Antibody Fv variants against a helical surface of human alsin

The Fv covered a mostly helical surface of human alsin (ALS2), where a tyrosine and several leucines lay among lysines, histidines and an arginine. VH supplied most of the contacts, through its CDRs and a stretch of framework, while VL met the arginine with acidic side chains. All structures were predicted, and each verdict on binding came from scoring those models, with nothing measured.

Target sequence: GYIASLHELATTERRFYSKLSDIKSQILRPLLSLENLGTTTTVQLLQEVASRFSKLCYLIGQHGASLSSFLHGVKEARSLVILKHSSLFLDSYTEYCTSITNFLVMGGFQLLAKPAIDFLNKNQELLQDLSEVNDENTQLMEILNTLFFLPIRRLHNYAKVLLKLATCFEVASPEYQKLQDSSSCYECLALHLGRK

Starting Fv: VH: EVQLVESGAEVKKPGSSVKVSCKASGGTFQDYIISWVRQAPGQGPEWMGGIIPIFGSAKYAPKFQGRVTITADDFAGTVYMELSSLRSEDTAMYYCARESYWGDYFDYWGKGTTVTVSS VL: QSVLTQPPSVSAAPGQKVTISCSGSSSNIGNKDVNWYQQLPGTAPKLLIYENKIRPSGIPDRFSGSKSGTSATLGITGLQTGDEANYYCGTWDSSLSAGYVFGGGTKLTVL

This is the structural model for those sequences.
Amino acid sequence: GYIASLHELATTERRFYSKLSDIKSQILRPLLSLENLGTTTTVQLLQEVASRFSKLCYLIGQHGASLSSFLHGVKEARSLVILKHSSLFLDSYTEYCTSITNFLVMGGFQLLAKPAIDFLNKNQELLQDLSEVNDENTQLMEILNTLFFLPIRRLHNYAKVLLKLATCFEVASPEYQKLQDSSSCYECLALHLGRK
Amino acid sequence: EVQLVESGAEVKKPGSSVKVSCKASGGTFQDYIISWVRQAPGQGPEWMGGIIPIFGSAKYAPKFQGRVTITADDFAGTVYMELSSLRSEDTAMYYCARESYWGDYFDYWGKGTTVTVSS
Amino acid sequence: QSVLTQPPSVSAAPGQKVTISCSGSSSNIGNKDVNWYQQLPGTAPKLLIYENKIRPSGIPDRFSGSKSGTSATLGITGLQTGDEANYYCGTWDSSLSAGYVFGGGTKLTVL
């Protein structure tokens, strides 16, 4: 029902936040603290990725923290931030995915200087755990790609949870329509970003 | 580029209140942390508190707890700071500033607005 | 009384080097990144150094930062008359009544 779907949203959001927070603290911050990362262009593109990643991580963390009032039944579903301010959430995901795509198109992690590549190789087991890649023979660059495109998977999850919430309302109701429309927006964006 | 613009200078009597607004140009900031920082003449800056407009919850520095209220119009992208029970010591330049998501620092500052408290 | 302590003033001749210290505690500098802000006369503060030592785009490499224990240092080499300003350190404080704290500021005079 309604409460069960909100629990799912809250629990999965906190879990996703924890994963993004670990990526930021254990991979991005140490990587960007290295003296020699690569060319000026490569470094600027990676800095943009880190900036957009950090904004997304922060928004997801705050969203997870805010969901407790909905679990206590204090607020109505239409007040959920992913519904009320869906365009800002969608924009944050788009900006992040654009930044990582731009970085990868220009050569990506392969163009980093040796100290950066050495750091990533040293941390390959952590990267594999964070990306949830099960095949131990997966190459580092494939692990990195999987890791940094996890947010597209989260968009699909938002779409699914919003549909579950919609089933708690009458099909003709305004609540049902808003939840279904938002679910479609998140799914459409996920498919669009996935083709890149 | 984002630019932060505070409302105009104010002259107030002791015991009254002042409400200052902050608005972004060149972008939206409803989902950023927006802080208020004041600076009395000849003094260092002093953080008063901050808010993220879309979440509506404000955090306040202990010195100002009970006297300051920070609010936002989450669709207009305007942040407000109201300081009550004004004293002459509240005479200062008041800035809004945006906190960076990468680290905990203020990467954009407004030009500031003066609040003068005199009898 | 600032939570972060800075010398009130420093001075040096053009082309010389100066350092500005910022002393805090385990609840701030000891466990949080230190930022530095430059305030030219009549202007708002501007971010100069973040995360202890990182320069934003447009800040020349003659500005440097470092941190050790509960203290931080801003270094400025090749002093220019345009460097005359107030300099503030800032950081988060993790104690119970926590928030962002600034130093009292250091006025740099280039003689």

Residues are numbered sequentially along each chain, without an antibody numbering scheme. The parent is the best design at the time of each step.

1. The first change, VH I33G, removed a CDR-H1 side chain that rested against alsin Tyr58. Predicted binding was much stronger, and the variant became the parent. The backbone of Gly33 formed a hydrogen bond to Tyr58, suggesting that the isoleucine had kept the tyrosine from reaching the main chain.

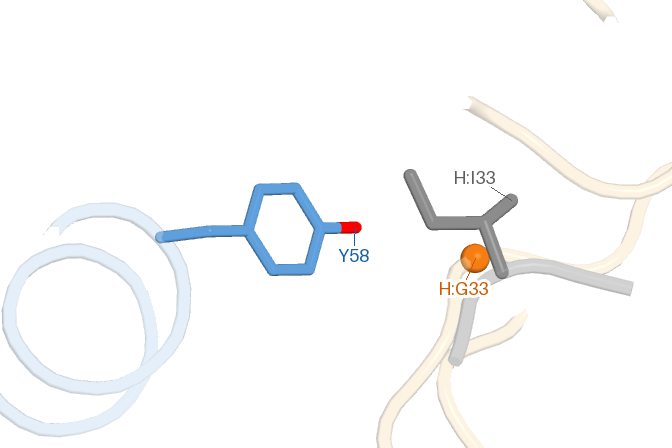
VH I33G is shown with the old side chain in gray, the new residue in orange and alsin Tyr58 in blue. Here and below, any dashes link polar atoms that lie close in one sampled model; some don't hold up in repeat predictions, and the text doesn't count them.

2. VH Q30K put lysine in place of a CDR-H1 glutamine that only grazed alsin Leu88. The change was predicted to impair binding and was dropped. Lysine did pack against Leu88, so the contacts leave the loss unexplained, though an unpaired charge near a leucine may have been costly.

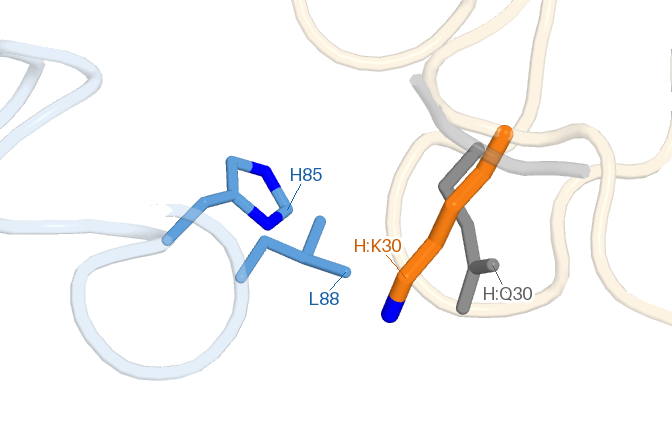
VH Q30K is shown beside alsin His85 and Leu88.

3. VH Q30R replaced the same glutamine, at the fringe of alsin Leu88, with arginine. This was predicted to improve binding and was carried forward. Arg30 lay against Leu88 and hydrogen-bonded to alsin His85. VH Asp31 also reached Leu88, while VH Ile54 lost alsin Val81. Since lysine had not helped, the reach and hydrogen bonding of the guanidinium group probably mattered more than its charge.

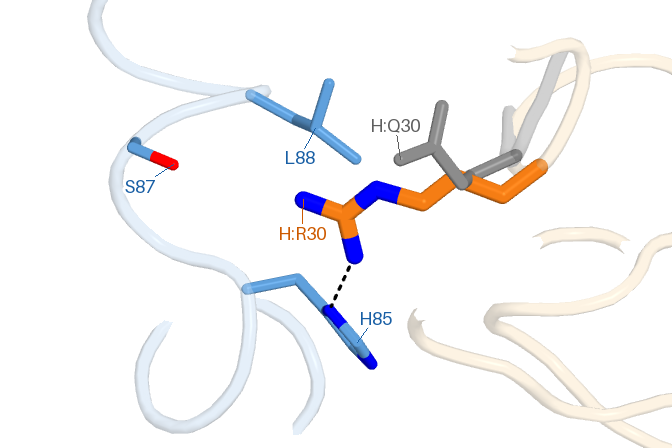
VH Q30R appears with alsin His85, Ser87 and Leu88.

4. In CDR-H2, VH F55T exchanged a ring that sat against alsin Gln62, His63 and Val81 for a small polar side chain. Predicted binding fell sharply, so Phe55 stayed. The variant could not be placed reliably, leaving no new contacts to interpret. Presumably threonine was too small to cover this patch.

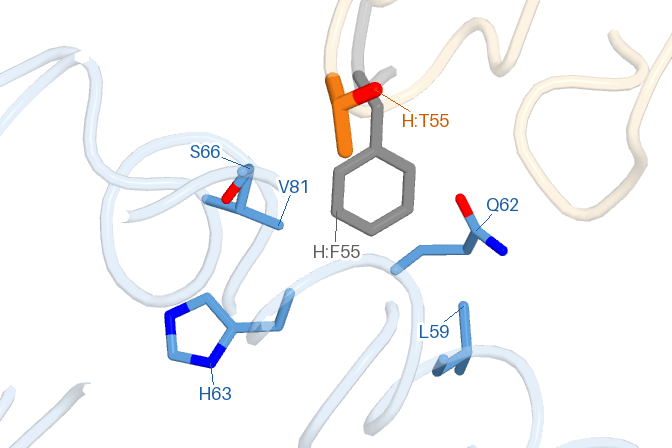
VH F55T is shown with alsin Leu59, Gln62, His63, Ser66 and Val81.

5. VH R30T shortened the side chain that bonded to alsin His85 and leaned on Leu88. Binding was predicted to be much weaker, and the parent was retained. Threonine missed His85 and scarcely reached Leu88. VH Asp31 also left Leu88, VH Gly33 lost its bond to alsin Tyr58, and VH Trp102 no longer packed against alsin Lys24. The arginine may therefore have helped seat its neighbours.

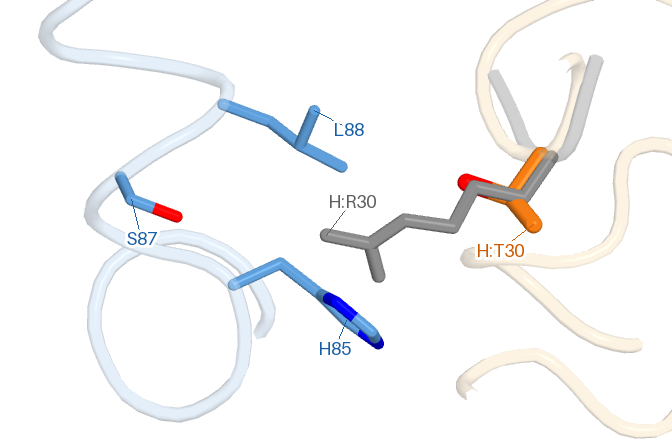
Alsin His85, Ser87 and Leu88 are drawn around VH R30T.

6. VL E51N neutralized a CDR-L2 glutamate that lay against alsin Arg29 and formed a salt bridge with it. The variant had weaker predicted binding and was set aside. Asparagine only brushed Arg29. VH Trp102 gained a backbone hydrogen bond to that arginine, but VH Phe75 lost alsin Lys84 and His85, and VH Asp31 lost alsin Leu88. The missing charge pair was the likeliest cause.

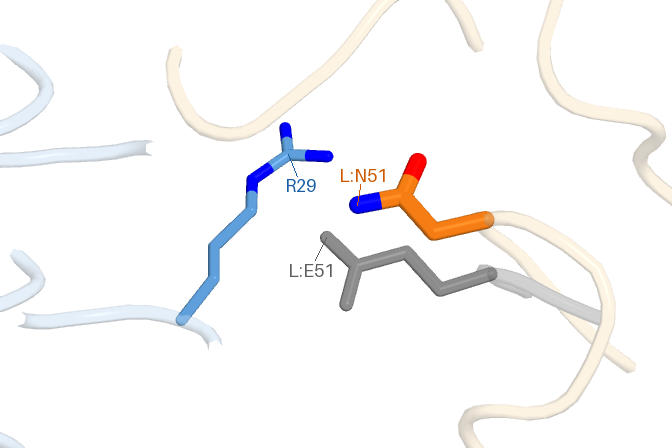
VL E51N is shown with alsin Arg29.

7. VL E51D shortened the same salt-bridging partner of alsin Arg29 while keeping its charge. Predicted binding improved, giving a new parent. Asp51 held the salt bridge without the glutamate's packing, VH Ile54 regained alsin Val81, and the VH Trp102 backbone bonded to Arg29. That bond had also appeared with asparagine, so the advantage probably required both a short side chain and a negative charge.

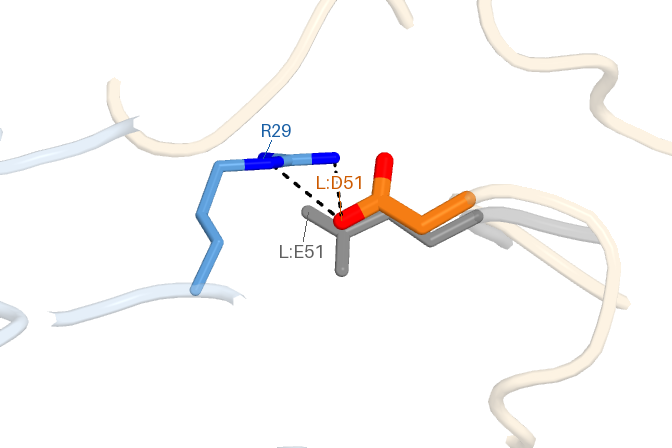
VL E51D appears beside alsin Arg29.

8. Back in CDR-H1, VH D31Y put an aromatic ring where aspartate had paired with alsin Lys55 and touched Leu88. It was predicted to impair binding severely and was not kept. No dependable model of the complex emerged. Lost charge and added bulk could both have contributed.

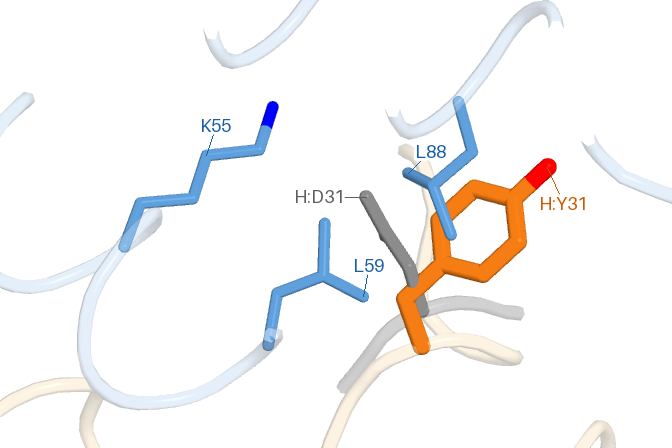
VH D31Y is shown with alsin Lys55, Leu59 and Leu88.

9. VH D31Q offered a neutral amide in place of that aspartate, next to alsin Lys55 and Leu88. Predicted binding was weaker, and the parent stood. Glutamine kept the Leu88 contact but lost the salt bridge. VH Thr28 and Tyr32 gained packing, whereas VH Trp102 lost its packing with alsin Lys24 and Leu28, and VL Asp33 its salt bridge to alsin Arg29. Removing the charge seemed to shift contacts well beyond the loop.

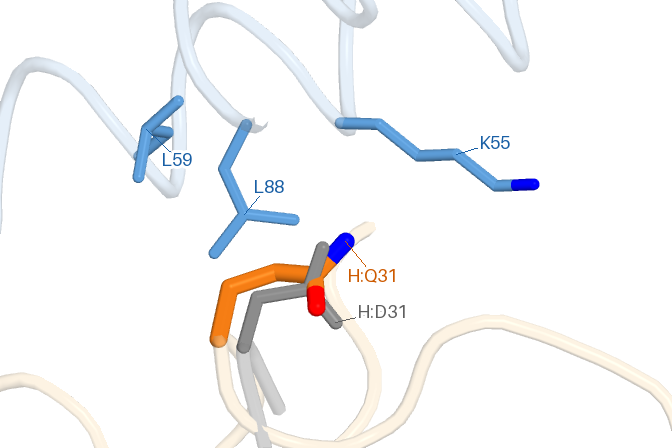
Alsin Lys55, Leu59 and Leu88 are drawn around VH D31Q.

10. VH D31E lengthened the acid facing alsin Lys55 and Leu88 by a methylene. Predicted binding was essentially unchanged, so Asp31 remained. Glutamate preserved the salt bridge and packed against both residues, although VH Gly33 lost its bond to alsin Tyr58. In this parent, charge apparently counted for more than length at position 31.

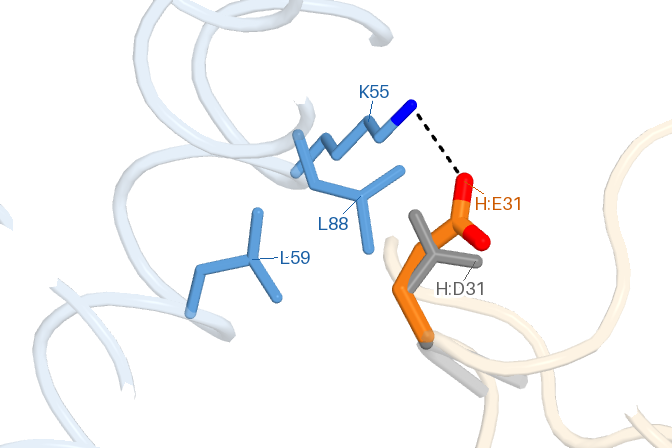
VH D31E appears with alsin Lys55, Leu59 and Leu88.

11. VH Y32V placed a compact, branched side chain in CDR-H1, where tyrosine made only glancing contact with alsin Tyr58. The change was predicted to improve binding and entered the parent. Val32 packed against Tyr58, and VH Phe55 extended its contacts to alsin Leu59 and Ser66. The salt bridge from VH Asp31 to alsin Lys55 disappeared, so the closer fit seems to have outweighed it.

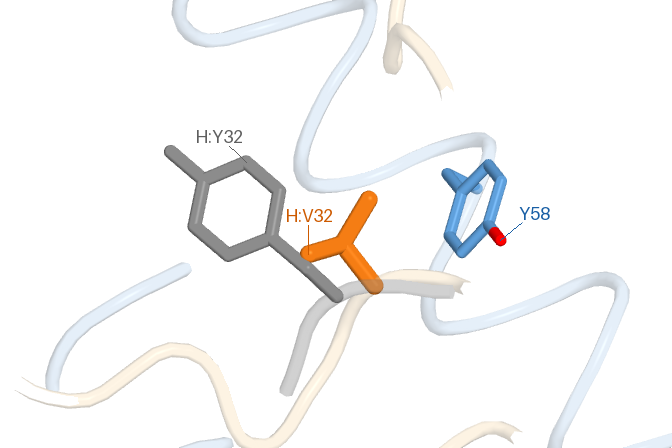
VH Y32V is shown beside alsin Tyr58.

12. VH F55Y added a hydroxyl to the ring now nestled among alsin Leu59, Gln62, His63, Ser66 and Val81. Weaker binding was predicted, and phenylalanine was retained. Tyrosine hydrogen-bonded to the backbone of Leu59 and His63, and through its own backbone to alsin Lys75, but stopped packing against Leu59. VH Glu99 also came against alsin Tyr58. The new bonds perhaps failed to repay the cost of stripping water from the hydroxyl.

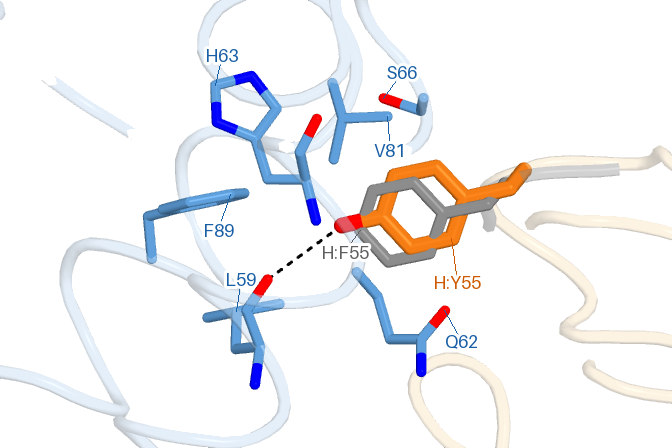
VH F55Y is drawn with alsin Leu59, Gln62, His63, Ser66, Val81 and Phe89.

13. In CDR-H3, VH Y101K replaced a tyrosine that lay across alsin Ser54, Lys55 and Tyr58 and bonded through its backbone to alsin Lys24. Predicted binding was far weaker, and the change was discarded. The modelled placement was too uncertain to read. Plausibly, lysine sacrificed the ring's broad packing while bringing positive charge close to the target's lysines.

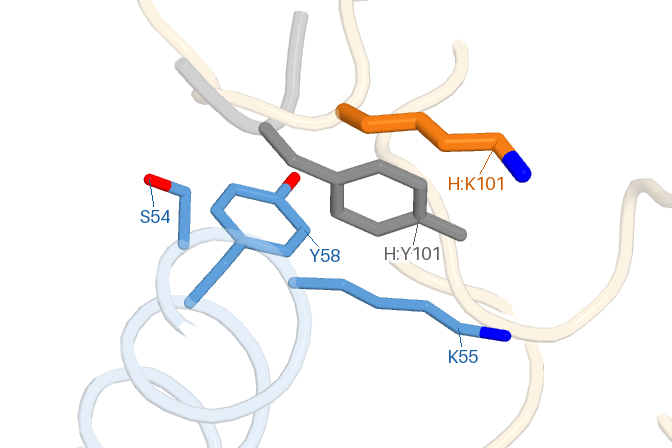
VH Y101K is shown with alsin Ser54, Lys55 and Tyr58.

14. VH R30L substituted a hydrophobic side chain for the arginine engaging alsin His85 and Leu88. This was predicted to impair binding, so Arg30 stayed. Leucine made only marginal contact with Leu88, and VH Phe75 came away from alsin Lys84 and His85. Like threonine, it probably lacked the reach to engage His85, and it had no side-chain hydrogen bond to offer.

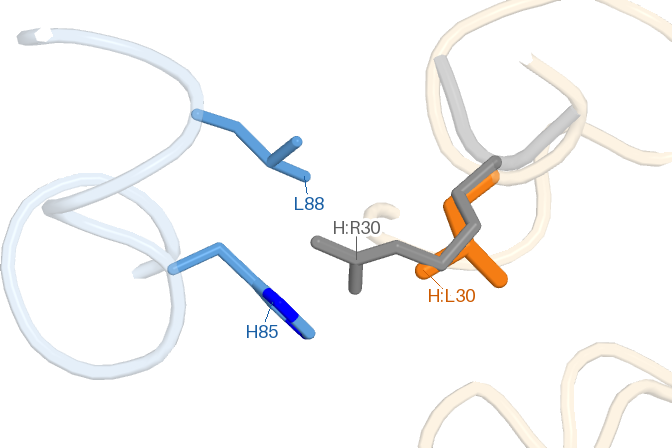
VH R30L appears beside alsin His85 and Leu88.

The best design overall came from step 11 and combined VH Q30R/Y32V/I33G with VL E51D. Its predicted binding was much stronger than that of the starting Fv, and its interface was modelled with confidence.

Final Fv: VH: EVQLVESGAEVKKPGSSVKVSCKASGGTFRDVGISWVRQAPGQGPEWMGGIIPIFGSAKYAPKFQGRVTITADDFAGTVYMELSSLRSEDTAMYYCARESYWGDYFDYWGKGTTVTVSS VL: QSVLTQPPSVSAAPGQKVTISCSGSSSNIGNKDVNWYQQLPGTAPKLLIYDNKIRPSGIPDRFSGSKSGTSATLGITGLQTGDEANYYCGTWDSSLSAGYVFGGGTKLTVL

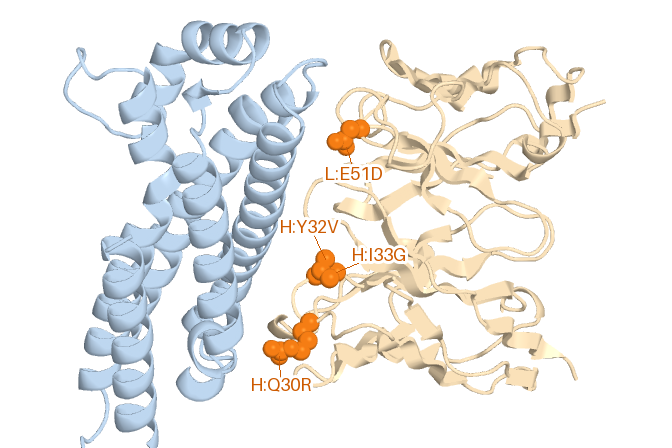
The whole final complex is shown with alsin in pale blue, the Fv in pale orange and the side chains that differ from the start as orange spheres.

Around alsin Tyr58, the predictions favored small residues in CDR-H1: valine at VH 32 for packing and glycine at VH 33 for a backbone hydrogen bond. They favored aromatic rings at VH 55 and 101, with phenylalanine against alsin Leu59 and Val81 and tyrosine across alsin Ser54, Lys55 and Tyr58. Alsin His85 and Leu88 were best served by arginine at VH 30, and alsin Arg29 by a short acid at VL 51. An acid was also preferred at VH 31, although its salt bridge was absent from the final model. VH Ile52, Ile54, Asp74, Phe75, Glu99 and Trp102 and VL Asp33 completed the interface but were never varied.

The predictions argued against neutralizing the acids at VH 31 and VL 51, against lysine, threonine or leucine at VH 30, against threonine or tyrosine at VH 55, and against lysine at VH 101.